Substitutions in a nanobody against the TonB C-terminal domain

The surface covered by this nanobody lay on the C-terminal domain of a Chitinophaga TonB protein. It took in one face of a helix, the loop that follows it, and a strand near the end of the chain.

Target sequence: MNVFTQVDHMPEYPGGKAALAKFLVKNFRYPEQEQFQATFFCRFVIDTTGKVIAAGILNKSLAEWSPAERALVNAVTKMPKWKPGSCAGKVVPVLFVLPLRL

Starting nanobody (VHH) sequence: QVQLQESGGGLVQAGGSLRLSCAASGSTIFIYLRGWYRQAPGKQRELLASITRGGSTNYADSVKDRFTISRDNAKNTVYLQINSLKPEDTAVYYCNSRLSVLPGVTLDYWGQGTQVTVSS

All structures and binding outcomes described here came from computational prediction, and none was measured. Residues are numbered sequentially along each chain, not by an antibody scheme.

At the start, the binder's CDR3 met the target helix through L99, V101, L102, V105 and L107, and reached the strand through V101, L102 and P103. In CDR1, T28 touched target R29 and I29 touched target V25 and F28, while R53 of CDR2 lay against target F36. Each step was made on, and compared with, the parent sequence, meaning the best design up to that point. Substitutions always refer to the binder.

The first step, V101->I in CDR3, gave a better predicted binder. Valine had touched target A21 and shared a backbone hydrogen bond with target R101. Isoleucine kept both interactions and also packed against R101, so its extra carbon probably filled spare room between helix and strand. I101 entered the parent sequence.

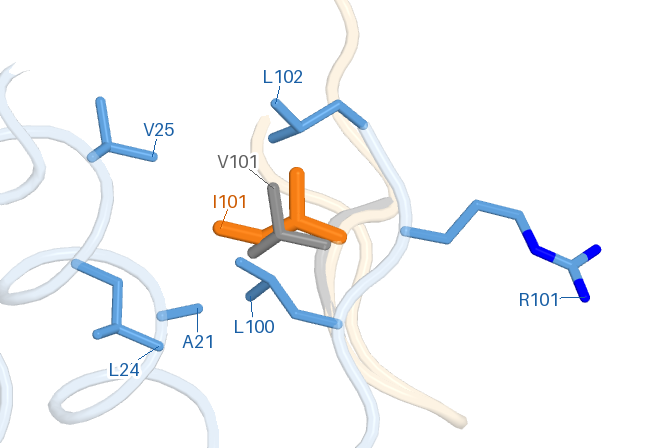
V101->I near target A21, L100 and R101, with the old side chain in gray, the new one in orange and target residues in blue. The close-ups each come from a single predicted structure, whose polar contacts are dashed; only those that persist from model to model count as bonds in the text.

With G104->Y, also in CDR3, the modelled interface deteriorated sharply. Glycine had made no persistent contact. Tyrosine reached target K17, but the binder shifted, the backbone bond to target R101 disappeared, and binder L102 left target L20 and A21. New contacts elsewhere did not compensate, suggesting that the loop needed the small size or flexibility of glycine.

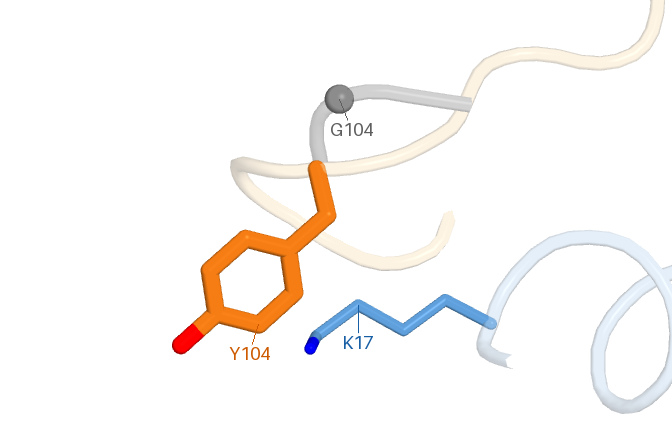
G104->Y beside target K17.

Next door, P103->Y left predicted binding about the same. Proline's contact with target P99 was lost, while the backbone hydrogen bond to target K17 survived and binder L102 and I29 picked up target K17 and F28, respectively. The proline ring therefore seemed dispensable, but the parent sequence was kept.

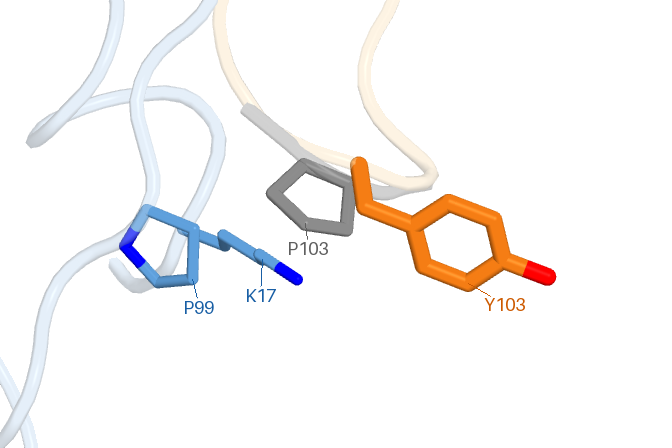
P103->Y with target K17 and P99.

I29->V/R53->I produced a poorer predicted binder. The shorter residue at 29 no longer reached target V25, while isoleucine at 53 met target F36 as arginine had. Binder I31 and Y32 gained contacts, and P103 lost target P99. Trimming CDR1 may have loosened the fit, though the two substitutions were not separated.

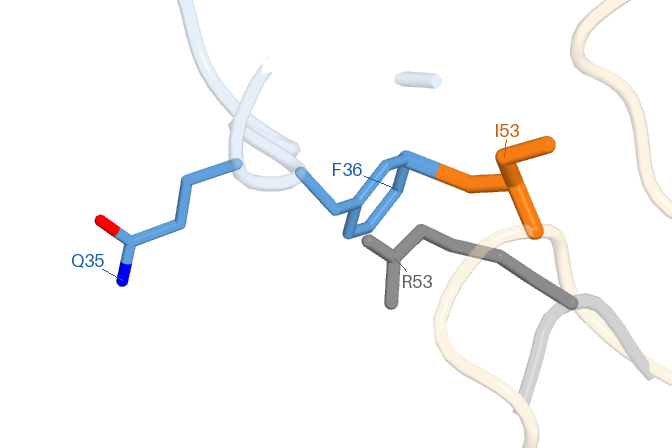
R53->I beside target Q35 and F36.

The modelled interface deteriorated greatly with I31->L/R53->P/I101->A. In a shifted pose, L31 of CDR1 and P53 both reached target L102, and binder F30 met target Y30 and F36. Alanine kept the backbone bond but exchanged isoleucine's packing against target A21 and R101 for target L100. The contacts alone did not explain so large a decline.

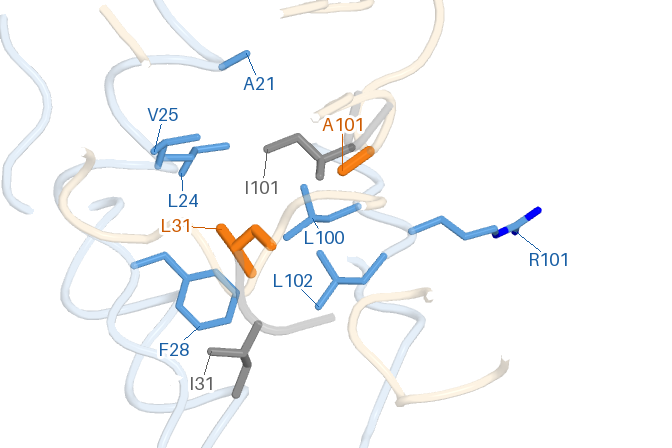
I101->A and I31->L among target A21, F28, L100, R101 and L102.

L102->Y alone made a far poorer predicted binder. This CDR3 leucine had nestled among target L20, A21, L24, L98 and L100, a hydrophobic groove between helix and strand. With tyrosine, the nanobody could not be placed reliably. A rigid ring ending in a hydroxyl presumably suited this aliphatic groove less well.

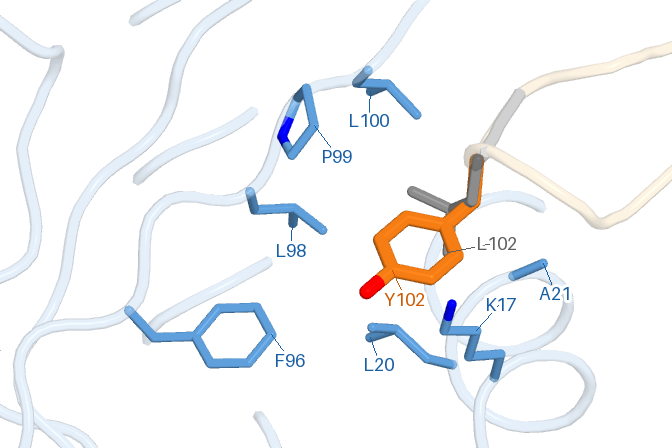
L102->Y with target L20, A21, L98 and L100.

After I29->M/S100->R/L102->A, predicted binding was again much poorer. No dependable pose emerged, so the new contacts could not be read. Alanine would leave much of the leucine's groove empty, a plausible cause, although changing the residue that met target V25, or bringing an arginine near target R101, may also have mattered.

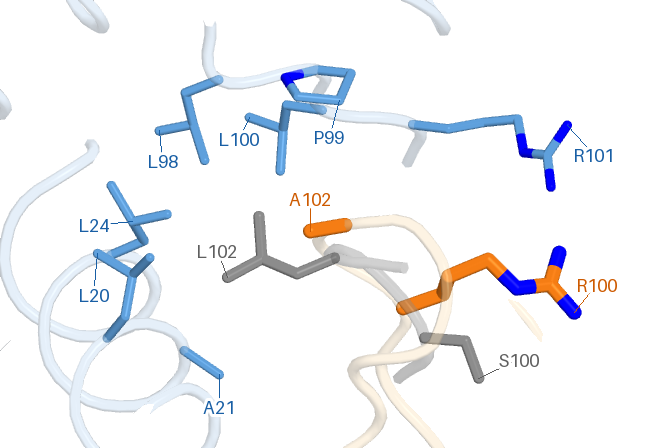
L102->A and S100->R near target L20, L24, L98 and R101.

The step R53->H/L102->I/L107->A also yielded a far poorer predicted binder, with no trustworthy placement. It altered the residues that had covered target F36, the groove, and target A21 and K22 all at once. Isoleucine branches closer to the backbone than leucine and may have fitted the groove badly, but its share of the loss was unknown.

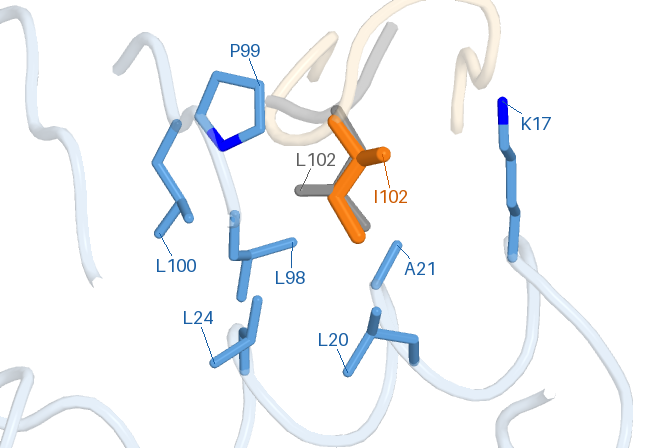
L102->I with target L20, A21, L24, L98 and L100.

Under I31->L/R53->P, the modelled interface deteriorated. Leucine met target F28 and L102 where isoleucine had lacked a regular partner, and proline kept target F36. However, the binder moved and its L107 lost target A21. The decline was milder than when I101->A accompanied this pair, suggesting that alanine had been a cost in that setting.

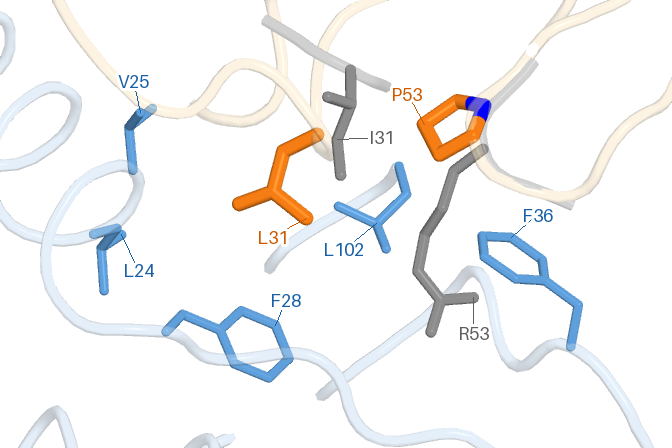
R53->P and I31->L near target F28, F36 and L102, with the old binder superimposed on the new pose.

L107->K, late in CDR3, was a much poorer predicted binder. Leucine had rested against target A21 and K22, and the lysine variant found no reliable binding position. The likely reasons were the loss of nonpolar cover on the helix and a new positive charge beside target K22.

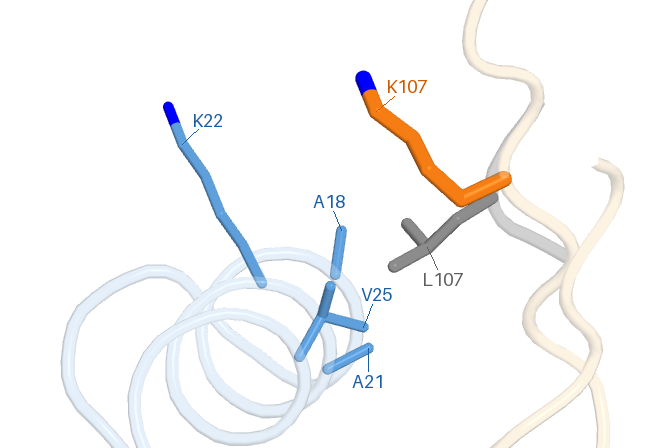
L107->K facing target A18, A21, K22 and V25.

With R53->P/L99->F/I101->A, the modelled interface improved. Phenylalanine spanned target A21 and V25, where leucine had touched only V25. Alanine kept the backbone bond and met target L100 and L102, while proline bridged target F36 and L102. Binder F30 and I31 engaged target Y30, although binder L102 lost target L24. P53 and A101 had fared badly alongside L31 and L99, so a large residue at 99 may have complemented a small one at 101, but no variant tested L99->F alone. All three substitutions were carried forward.

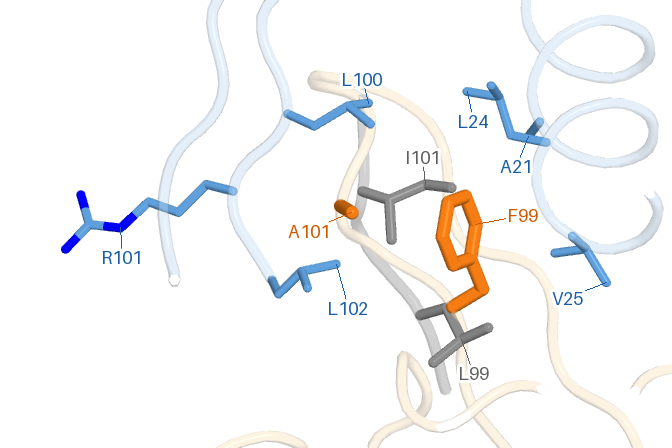
I101->A and L99->F among target A21, V25, L100, R101 and L102.

On this new parent sequence, L33->A/G104->Y gave a poorer predicted binder. Position 33 of CDR1 had no lasting target contact in either form, and tyrosine merely grazed target K17. Binder P103 lost its hydrogen bond to that lysine and A101 lost target L100, consistent with tyrosine again disturbing CDR3.

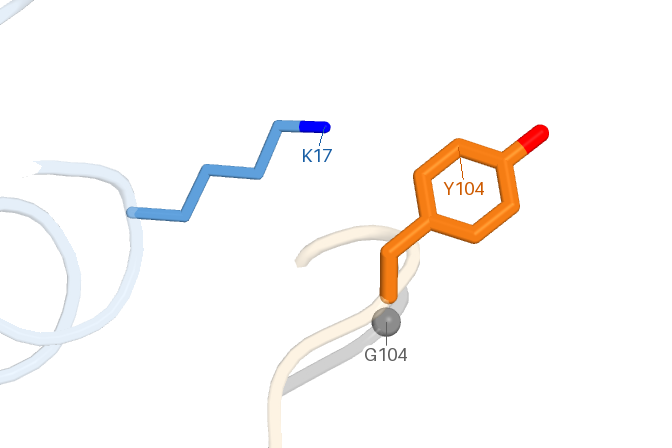
G104->Y next to target K17.

I31->L/G104->Y made the modelled interface deteriorate severely. Leucine kept isoleucine's partners, target F28, Y30 and L102, and tyrosine only brushed target K17. Binder A101 lost both its backbone bond and its packing against target L100 and L102. Every variant with Y104 had now lost a CDR3 hydrogen bond to the target, which made tyrosine the likelier cause.

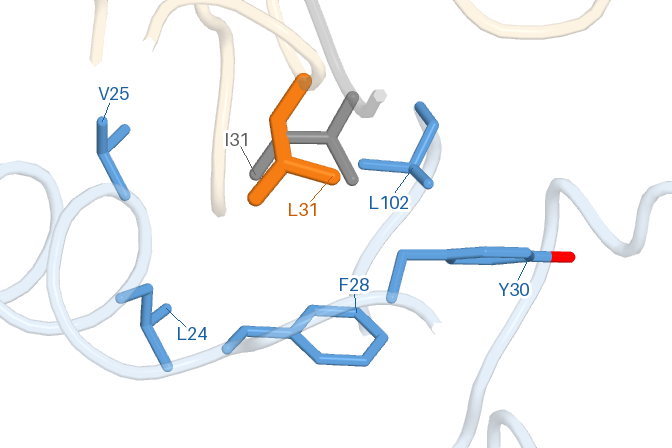
I31->L with target F28, Y30 and L102.

A far poorer predicted binder came from P53->R/F99->S/A101->V, whose pose was too uncertain to interpret. Small, polar serine could hardly have replaced the phenyl ring over target A21 and V25, though the return of arginine at 53 and valine at 101 could have contributed too.

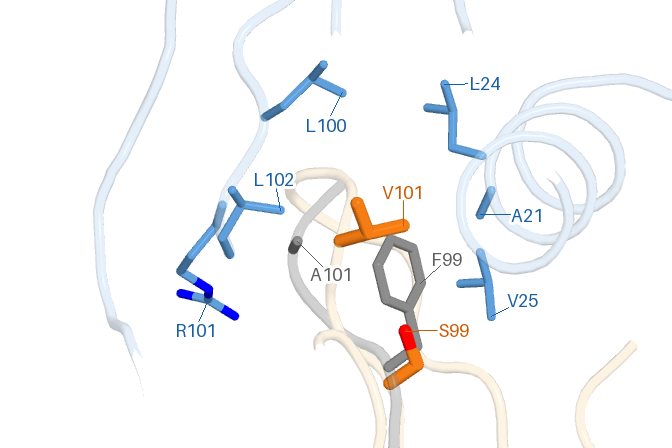
A101->V and F99->S near target A21, V25, L100 and R101.

The modelled interface was essentially unchanged by L33->A/R34->M. Neither CDR1 position held a stable contact with the target before or after, which probably explained why losing bulk and a charge mattered so little. The parent sequence stayed in place.

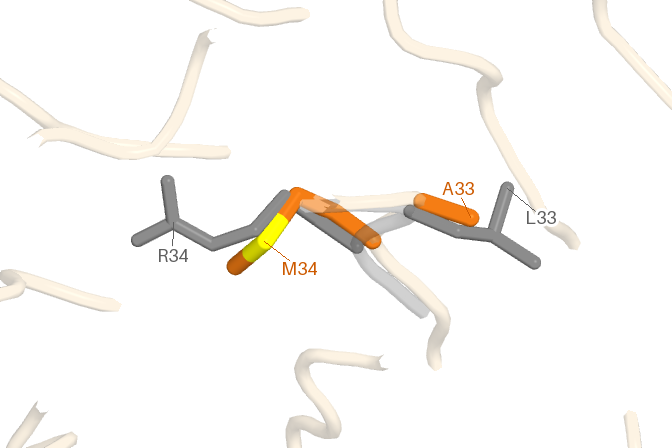
L33->A and R34->M, with no target residue near enough to be drawn.

I29->F/A101->V led to a marked deterioration of the modelled interface. Position 29 had no regular partner by now, and phenylalanine found none. Valine kept alanine's contacts and added packing against target R101, yet binder P103 lost its bond to target K17 and V105 lost target A21. Since the larger isoleucine had helped alongside L99, any crowding by valine probably depended on the newer surroundings, including F99.

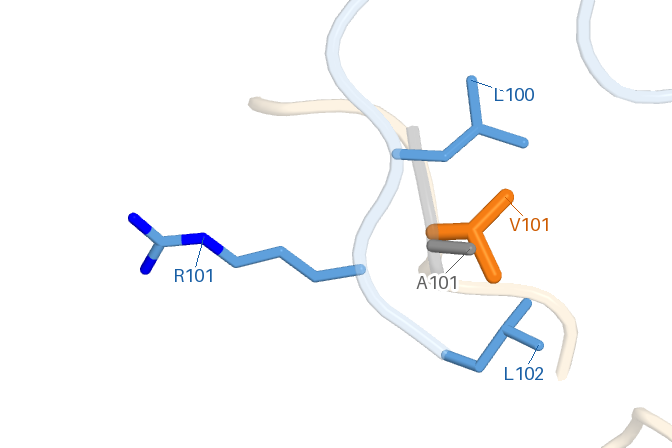
A101->V beside target L100, R101 and L102.

I31->L/L33->A gave a better predicted binder and became the parent sequence. Leucine touched the same target F28, Y30 and L102, and position 33 remained out of contact. The gains appeared in CDR3, where A101 packed against target R101, L102 regained target L24, and L107 reached target V25. The pair may have let the loops settle more closely onto the target. Neither substitution had been tried alone, so the credit belonged to them jointly.

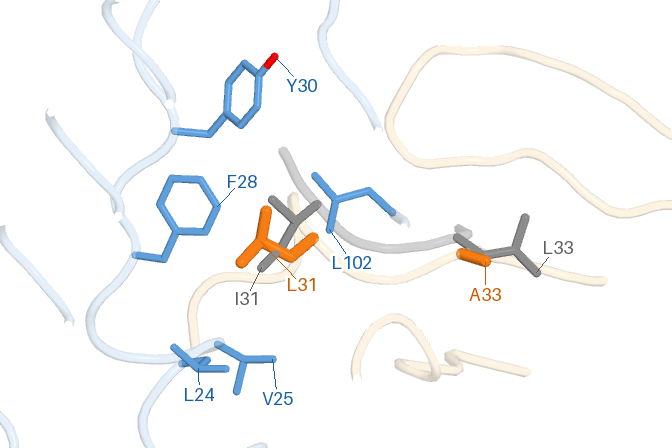
I31->L and L33->A with target L24, V25, F28, Y30 and L102.

With L31->I/G54->M/L102->Y, the design was a far poorer predicted binder. Position 31 kept its partners, and methionine in CDR2 reached target F36 and A38, where glycine had only skimmed F36. Tyrosine, however, gave up target A21 and L24 while gaining K17, and the recently added contacts of binder A101 and L107 vanished. Given its effect alone, L102->Y was probably the main cause.

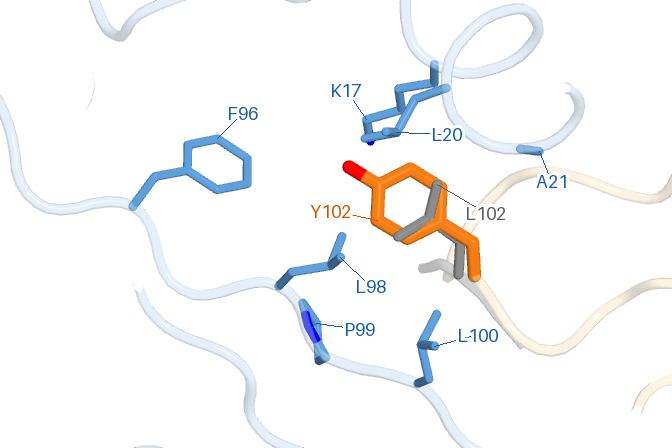
L102->Y among target K17, L20, L98 and L100.

The best design overall carried I31->L/L33->A/R53->P/L99->F/V101->A relative to the start. It was a far better predicted binder than the starting nanobody, and its interface was modelled with confidence.

Final sequence: QVQLQESGGGLVQAGGSLRLSCAASGSTIFLYARGWYRQAPGKQRELLASITPGGSTNYADSVKDRFTISRDNAKNTVYLQINSLKPEDTAVYYCNSRFSALPGVTLDYWGQGTQVTVSS

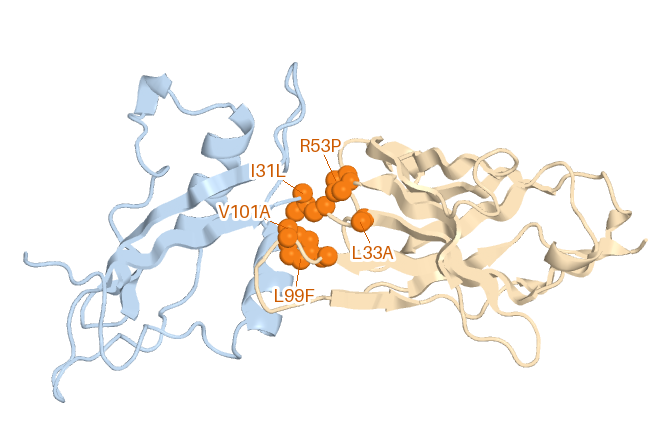
The whole final complex, with the target in pale blue, the binder in pale orange and the side chains that differ from the start as orange spheres.

For this target, the predictions favored a largely hydrophobic CDR3 bridging the helix and strand. Leucine at binder position 102 filled the groove lined by target L20, A21, L24, L98 and L100. Binder F99, V105 and L107, helped by Y32, covered the helix, while the backbones at 101 and 103 hydrogen bonded to target R101 and K17. Beside them, the nonpolar F30, L31 and P53 of the binder covered the patch formed by target F28, Y30, F36 and L102.

The preferred side chain depended on its neighbors. Isoleucine at 101 was favored with L99, but alanine in the design with F99 and P53, and L31 was part of a gain only together with A33 in that later background. The predictions argued most directly against tyrosine at binder positions 102 or 104 and lysine at 107, and every combination that replaced the binder's L102 or F99 also fared badly. Added contacts at the rim did not pay in the models when they came with the loss of the groove leucine or of a CDR3 backbone hydrogen bond.